# Side-chain swaps in a minibinder against a peroxiredoxin

The target is a thioredoxin-dependent peroxiredoxin from Spirochaetota: MLSLGSSAPSVPVTDDQDNTVTLQDYSGRNVVVYAYPKDDTPGCTAEACSFRDQSSAIAQAGAIVLGVSPDTPASHRKFKEKYNLNFTLLSDPEHRLLEALGAWGEKTSYGKTSIGVLRSTFIFNPQGILIKSWPKVSPQSHGEEIATFLQEA

The starting design is an 80-residue minibinder: SIKVTKIYEFQGEELTITFERREDIENEYAGEVMVEEIKDKDGNEIDIFDDLPFPEEDFHKFMKKVMKEVKKEIEDYLNQ

Co-folded model of the target and the binder:
Amino acid sequence: MLSLGSSAPSVPVTDDQDNTVTLQDYSGRNVVVYAYPKDDTPGCTAEACSFRDQSSAIAQAGAIVLGVSPDTPASHRKFKEKYNLNFTLLSDPEHRLLEALGAWGEKTSYGKTSIGVLRSTFIFNPQGILIKSWPKVSPQSHGEEIATFLQEA
Amino acid sequence: SIKVTKIYEFQGEELTITFERREDIENEYAGEVMVEEIKDKDGNEIDIFDDLPFPEEDFHKFMKKVMKEVKKEIEDYLNQ
């Protein structure tokens, strides 16, 4: 996992409107980056909807939300339309940004292992410095957890 | 390794679970029991990592129970 005090990784990715961006393009505000495994699955949908439902509180706290997954920009657009998501989703199909965040790795359940996205969340300050991370995230109500953290910071 | 496949009913769903006993531990004869796969009635794999279709606490309690039972079953078979 990326260490607190580290600069946001400079890995280029594609946003959901097919623009090439880096996390540095969002400097000047608190930036919430959350990593999730896959569009339009029940857990990832619950997580995305929790951020959508907290969008006003997060914006009032001076922050923006970026989701990151290996899905394509086209998949992201369909996901956003289906659930009325009101924040940017970043496409990282080669998991290079996810690896740089430390959000790509081995998972184990009941002795079985898999390699993929580690559901996690990172907050970068306006200077692009990591000030908080959640290395392991339960997707339900995570948007509320983030909004609360931002109000109390 | 030893593989055991069993069918369970859990929260209205039929689950076919394949368990595997590992024998890689040099100093111990008895191995760990792990899940190899879980399939629903249609043969689709249940996602146990990212999008479990059941409440996590309920499923975890269920899995702890059935894995303990399978471990004992395999041990009893090996000791007959």
């Amino acid at each position: 996992m990326l260490s607190l005090g580290s600069s946001a990784p400079s890995v280029p990715v594609t946003d959901d409107q097919d623009n090439t961006v880096t996390l540095q393009d969002y400097s000047g505000r608190n930036v919430v980056v959350y990593a999730y495994p896959k569009d339009d699955t029940p857990g990832c949908t619950a997580e995305a909807c929790s951020f959508r439902d907290q969008s006003s509180a997060i914006a009032q706290a001076g922050a923006i939300v970026l989701g990151v997954s290996p899905d394509t920009p086209a998949s992201h657009r369909k996901f956003k339309e289906k659930y009325n998501l009101n924040f940017t989703l970043l496409s990282d199909p080669e998991h290079r940004l996810l690896e740089a965040l430390g959000a790509w790795g081995e998972k184990t359940s009941y002795g079985k292992t898999s390699i993929g996205v580690l559901r996690s969340t990172f907050i970068f300050n306006p200077q692009g410095i990591l000030i908080k991370s959640w290395p392991k995230v339960s997707p339900q109500s995570h948007g509320e957890e983030i909004a609360t953290f931002l109000q109390e910071a | 390794s030893i593989k055991v496949t069993k069918i369970y009913e859990f929260q209205g769903e039929e689950l076919t679970i394949t368990f595997e006993r590992r024998e890689d531990i040099e100093n111990e004869y008895a191995g760990e029991v792990m899940v190899e796969e879980i399939k629903d009635k249609d043969g689709n794999e249940i996602d146990i990592f990212d999008d479990l279709p059941f409440p996590e606490e309920d499923f975890h309690k269920f899995m702890k129970k059935v894995m303990k039972e399978v471990k004992k079953e395999i041990e009893d078979y090996l000791n007959q």

The site centres on a target hairpin running from about K107 to S114, with Y110 and G111 at its turn. The binder's third strand lies against the turn, its V35 making a backbone hydrogen bond with the target's Y110, while F59, H60, M63 and M67 from the binder's first helix gather around that tyrosine. A binder loop covers the rest: I48 and F49 rest on the hairpin, and D50 and D51 reach toward the target's P37, T41, G43, K107 and R119.

All the structures here are predicted, and every verdict on binding is computed from them rather than measured. Each mutant is built on the best design so far and compared with it.

## F49->E + D50->I

Should the binder carry F49->E + D50->I, its predicted affinity falls sharply. F49 lies across both strands of the target hairpin, and D50 forms a salt bridge with the target's K107. The swaps remove a broad ring and an ion pair together, and the mutant has no reliable pose in which to tell those losses apart.

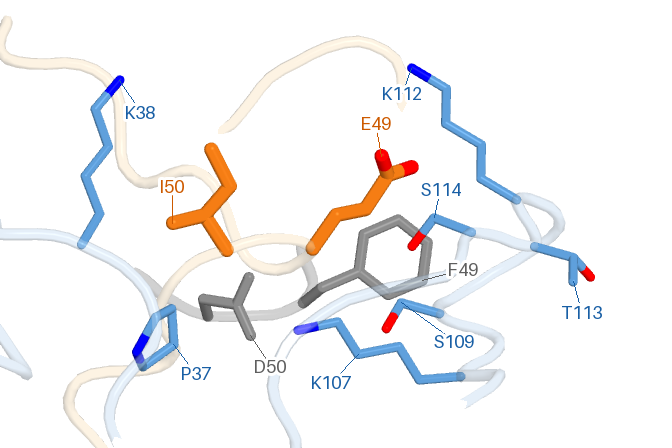
F49->E + D50->I near the target's P37, K107 and S114, with old side chains gray, new ones orange and target residues blue. Throughout, dashed lines are the polar contacts of just the one model drawn; the text goes by what most predictions agree on, which may be fewer bonds.

## F49->Y + D51->S

For this binder, F49->Y + D51->S is predicted to hinder binding badly. Tyrosine keeps the ring but adds a hydroxyl, and serine may be too short to replace D51's hydrogen bonds to the target's T41 and G43 backbone. The model cannot place the mutant with confidence, so either swap could be responsible.

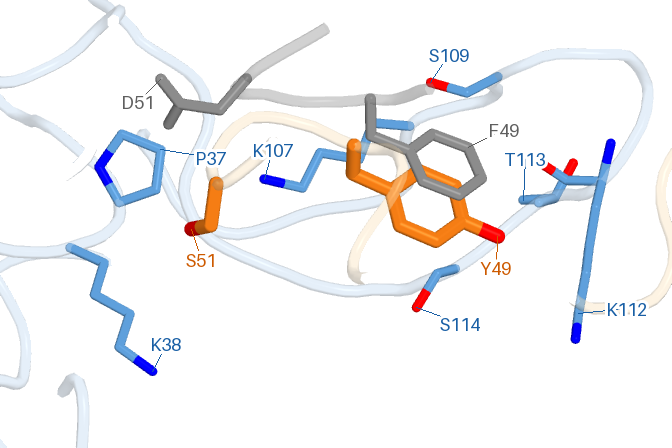
F49->Y + D51->S near the target's P37, K107 and K112.

## F49->I + D50->S

As far as modelled binding goes, F49->I + D50->S is strongly detrimental. Isoleucine is hydrophobic but lacks a flat face to lay over the hairpin, and serine cannot form the salt bridge to the target's K107. No convincing complex emerges to test either explanation.

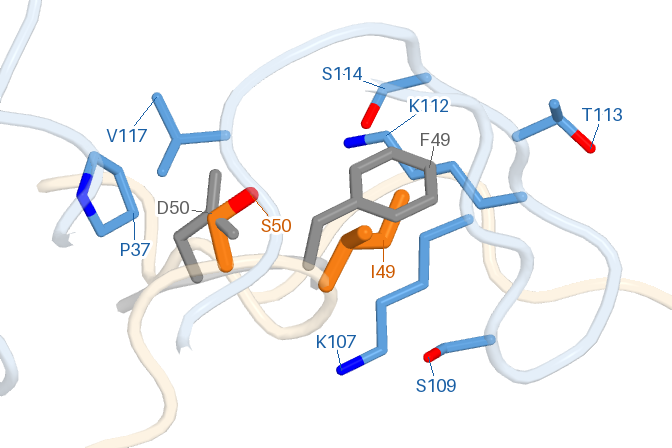
F49->I + D50->S beside the target's K107, S109 and S114.

## I48->Y + H60->D

The I48->Y + H60->D mutant is predicted to be a much weaker binder than the best design so far. I48 nestles against the target's S109, Y110 and K112, while H60 hydrogen-bonds to Y110. A bulky ring and a short acid may unsettle the surroundings of that tyrosine, though the pose is too uncertain to show it.

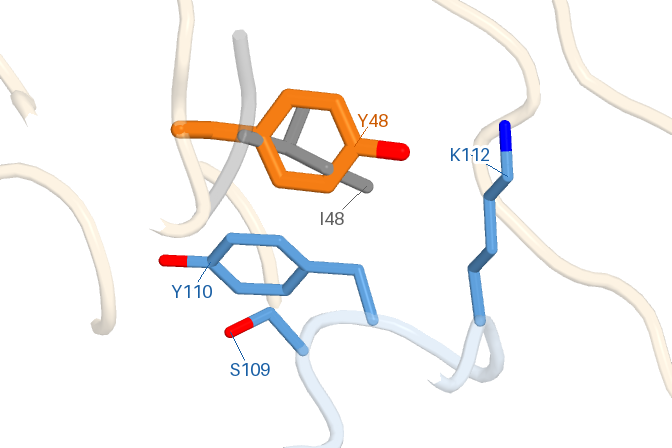
I48->Y beside the target's S109, Y110 and K112.

## I48->Q + M63->Y

I48->Q + M63->Y greatly weakens computed binding, leaving no dependable pose. Both original side chains pack against the target's Y110. Glutamine brings a polar amide to that patch and tyrosine a rigid ring, so the cost could lie in polarity, crowding or both.

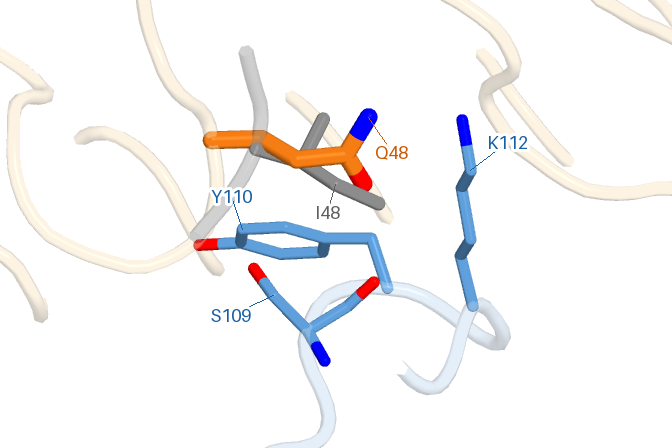
I48->Q with the target's S109, Y110 and K112.

## D50->M + D51->W

Set D50->M + D51->W against the best design so far, and the mutant is expected to bind far more weakly. Both loop carboxylates go, one that pairs with the target's K107 and one that hydrogen-bonds to its T41 and G43. Tryptophan looks a poor substitute at such a polar spot, but that is an inference without a trustworthy pose.

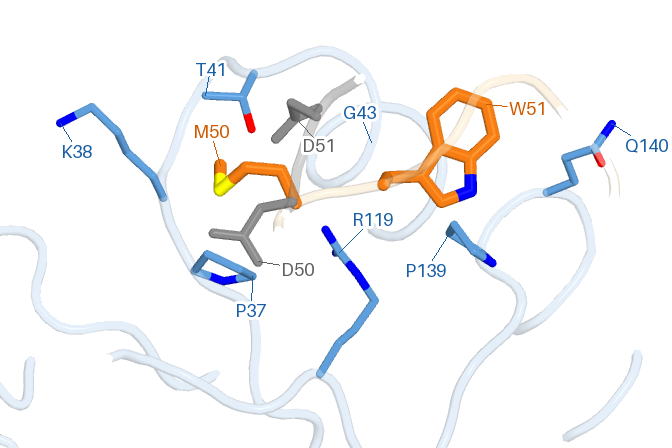
D50->M + D51->W near the target's P37, T41, G43 and R119.

## I48->N + M67->W

With I48->N + M67->W, predicted affinity drops steeply and the binder's placement becomes uncertain. Asparagine offers less hydrophobic surface to the target hairpin than isoleucine does. Tryptophan may also be too large for the space M67 fills beside the target's Y110.

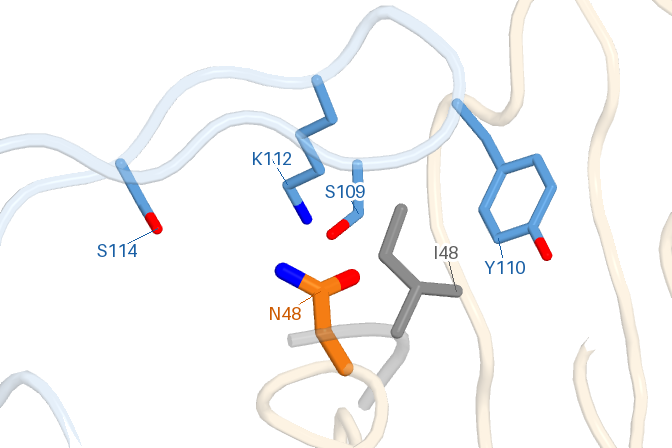
I48->N near the target's S109, Y110 and K112.

## M34->E + D51->Y

M34->E + D51->Y hinders binding severely in the prediction. M34 rests on the target's G111, which offers no counter-charge for a glutamate, and tyrosine removes the carboxylate facing the target's T41 and G43. No firm pose results, and the starting design remains the best so far.

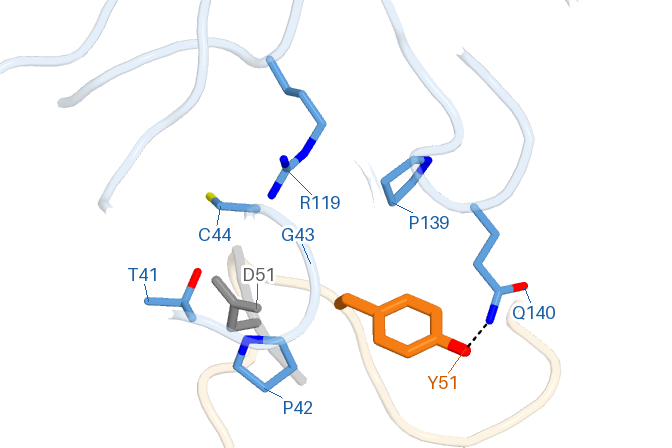
D51->Y by the target's T41, G43, C44 and R119.

## I48->M + D50->F

For predicted binding, I48->M + D50->F is strongly beneficial. M48 keeps the backbone hydrogen bond to the target's S109 and still packs on S109 and K112, though no longer on Y110. The larger change is at 50. Aspartate touched the target's P37, paired with K107 and made a backbone hydrogen bond to R119; phenylalanine instead lies against K107, S114, I115, G116 and L118. Burying a ring on this stretch, where glycine leaves room, plausibly outweighs the salt bridge, although the two swaps share the credit.

The neighbours adjust too. The salt bridge to the target's K112 passes from the binder's E45 to its E36, and D51 now touches the target's P37. F49 loses the target's T108, and M67 loses Y110. Both swaps are carried forward.

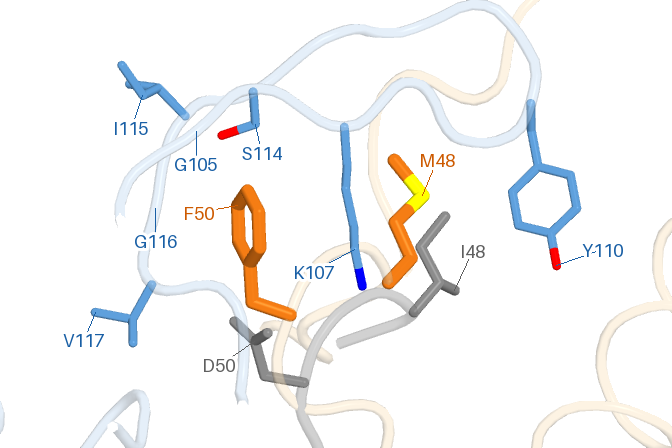
I48->M + D50->F against the target's K107, Y110, S114, I115 and G116.

## E36->D + D51->E

The E36->D + D51->E mutant is modelled as a far weaker binder than the best design so far, which now carries M48 and F50. D36 retains E36's backbone hydrogen bond and salt bridge to the target's K112. E51 keeps D51's hydrogen bond to the target's T41 and salt bridge to R119, gives up P37, and reaches the backbone of G43 and C44. These contacts do not explain the drop; evidently, preserving charge is no guarantee.

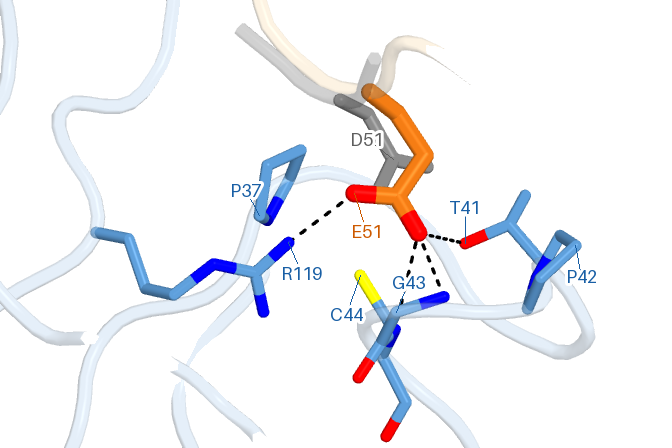
D51->E among the target's P37, T41, G43, C44 and R119.

## E36->A + F49->L

E36->A + F49->L weakens predicted binding by a wide margin. Alanine cannot pair with the target's K112, and leucine would cover less of the hairpin than phenylalanine. Both swaps thus take something from the same target lysine, which may be why no credible pose appears.

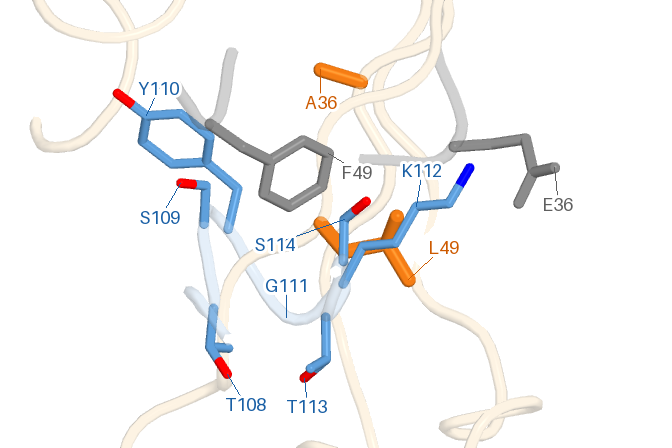
F49->L + E36->A laid onto the earlier design's pose, with the target's T108 through S114.

## F50->V + M63->F

Compared with the best design so far, F50->V + M63->F is expected to bind much more weakly. Valine probably cannot span the target surface from K107 to L118 as F50 does, and phenylalanine stiffens a flexible contact with the target's Y110. The modelled complex is too doubtful to apportion the loss.

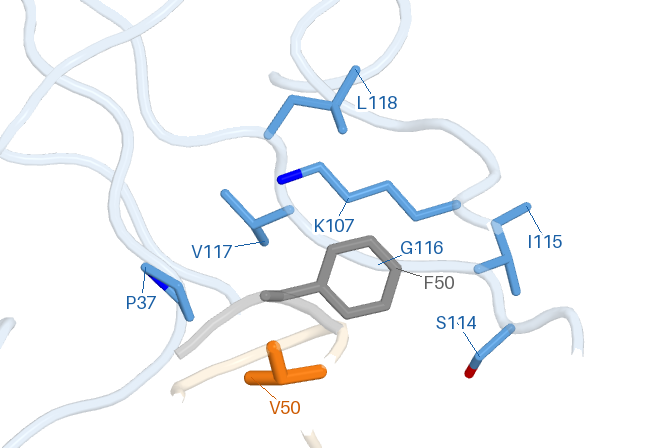
F50->V laid onto the earlier design's pose, near the target's K107, S114, G116 and L118.

## V33->I + F50->D

Should the binder carry V33->I + F50->D, its computed affinity falls a long way, with no settled pose. V33 only grazes the target's Y110, whereas F50 packs broadly, so the return to aspartate is the likelier cause. That supports the ring's importance, though the extra methyl at 33 keeps it from being a clean test.

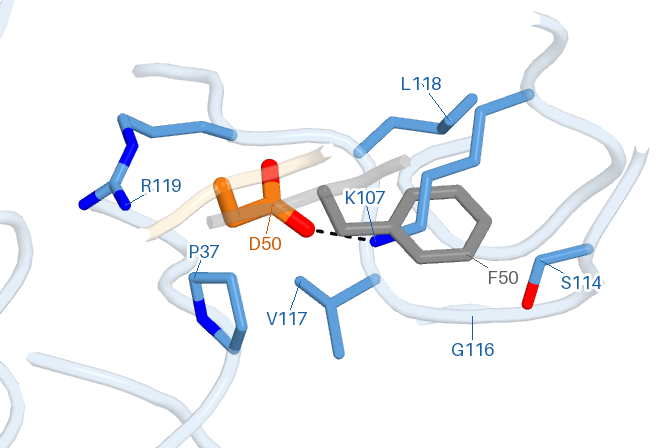
F50->D beside the target's K107, G116, L118 and R119.

## F49->D + H60->M

For this binder, F49->D + H60->M is predicted to be a major hindrance. H60 by now scarcely reaches the target's Y110, while F49 still covers the hairpin. The mutant cannot be placed reliably; as with glutamate earlier, an acid at 49 seems no replacement for a ring, despite the target lysines nearby.

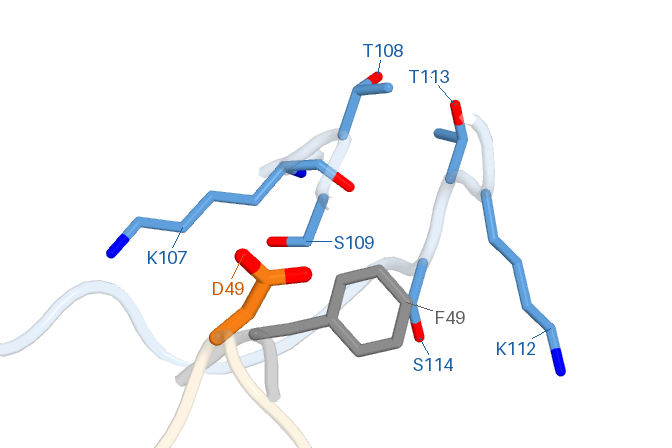
F49->D laid onto the earlier design's pose, by the target's K107, S109 and K112.

## E36->A + F50->E

As far as predicted binding goes, E36->A + F50->E is very detrimental. The salt bridge to the target's K112 goes, along with the ring against its S114, I115 and G116. Glutamate could in principle pair with the target's K107, but no assured pose supports that.

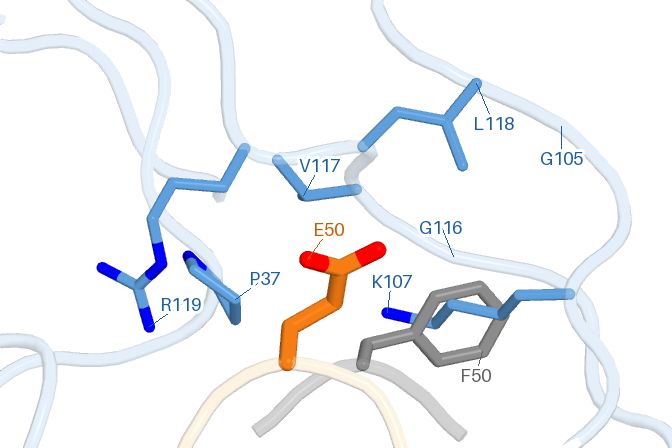
F50->E near the target's K107, G116 and R119.

## V35->I + F50->Y

The V35->I + F50->Y mutant comes out as a much weaker binder in the model, and its pose is unresolved. Both swaps are small: a methyl where V35 meets the target's Y110, and a hydroxyl on the ring that packs against its G116 and L118. Either site may be too snug for the addition, or the hydroxyl may lack a partner.

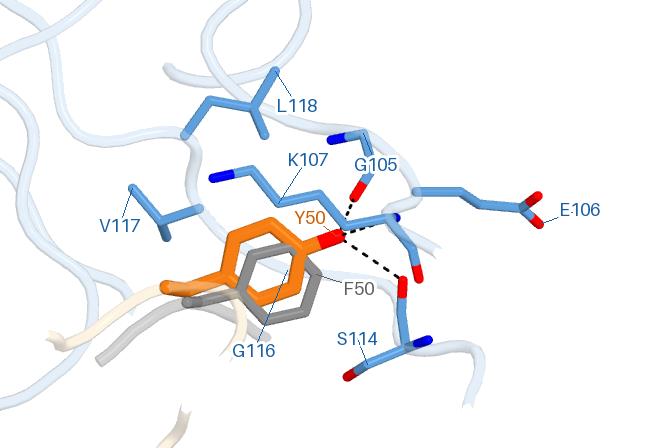
F50->Y near the target's G105, K107, G116 and L118.

## M34->L + F49->W

M34->L + F49->W improves predicted binding. L34 stays on the target's G111 but loses methionine's contact with K112. W49 keeps the backbone hydrogen bond to the target's K107 and the packing on K107, S109, K112 and S114, trades T113 for T108, and adds a hydrogen bond to the K112 backbone. An indole offers both a broad face and an NH donor, which may suit the exposed hairpin, though leucine could also contribute.

Elsewhere, M67 regains the target's Y110, and M48 shifts from its K112 to Y110. Both swaps are carried forward.

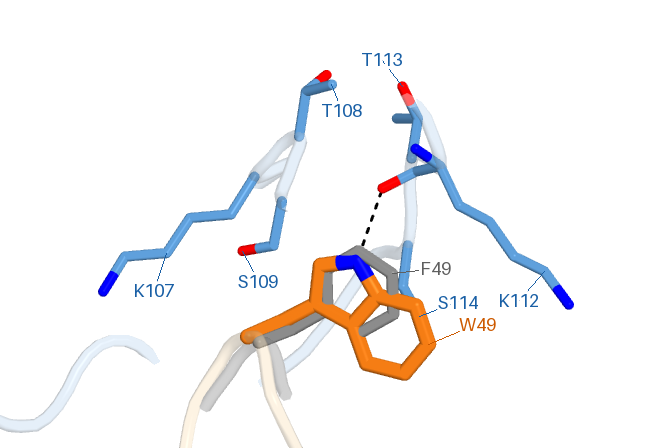
F49->W across the target's K107, T108, S109, K112, T113 and S114.

## M48->I + F50->D

Against the best design so far, now with L34 and W49, M48->I + F50->D is predicted to bind far more weakly. This restores both starting residues, removing the methionine from the target's S109 and Y110 and the ring from the patch around its G116. The pose becomes unreliable, so L34 and W49 apparently cannot make up for that pair.

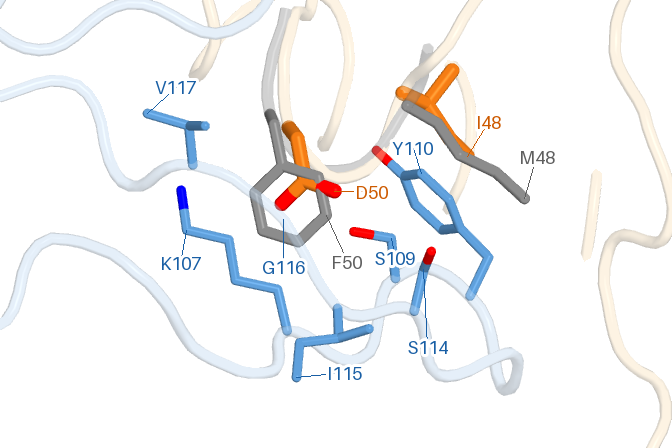
M48->I + F50->D laid onto the earlier design's pose, with the target's K107, S109, Y110 and G116.

## M48->F + M63->S

With M48->F + M63->S, expected affinity falls heavily and no clear pose remains. Both methionines pack on the target's Y110. Phenylalanine may crowd the turn while serine leaves a gap on the helix side, and neither swap is kept.

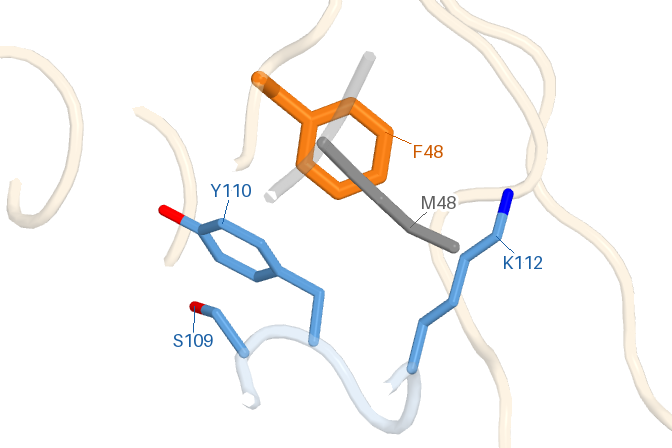
M48->F beside the target's S109, Y110 and K112.

## The resulting design

The best design overall carries M34->L + I48->M + F49->W + D50->F: SIKVTKIYEFQGEELTITFERREDIENEYAGEVLVEEIKDKDGNEIDMWFDLPFPEEDFHKFMKKVMKEVKKEIEDYLNQ

It is predicted to bind far better than the start, and its interface is modelled with confidence.

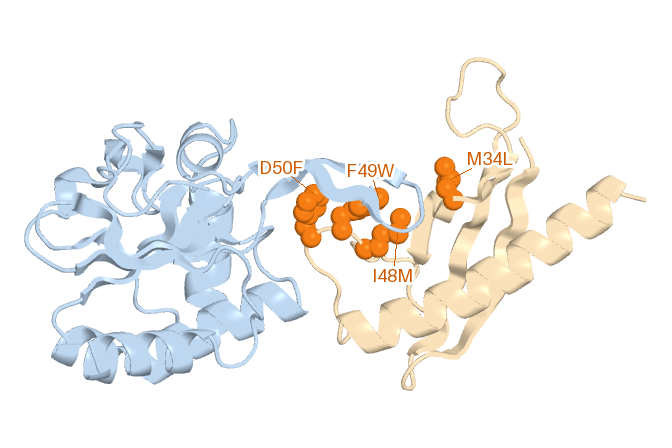
The whole complex, target pale blue and binder pale orange, with side chains that differ from the start as orange spheres.

## What this target wants from a binder

The predictions favor a binder loop that lays two aromatic rings on the target's strands: tryptophan at 49, covering the hairpin and hydrogen-bonding to the K112 backbone, and phenylalanine at 50, against K107, S114, I115, G116 and L118. Flanking them, they favor a flexible methionine at 48 by the target's S109 and Y110, and aspartate at 51 to engage its T41 and R119.

At the turn, the favored design surrounds the target's Y110 with hydrophobic V35, F59, M63 and M67, with V35 also bonding backbone to backbone. Its L34 rests on the target's G111, and its E36 pairs with K112.

The predictions argue against acids, aliphatic side chains or tyrosine at 49 and 50, rings or amides at 48, and replacing E36, D51 or the helix methionines. Every swap came with a partner, however, and most losing mutants gave no dependable pose, so these cautions are firmer for the pairs than for any single residue.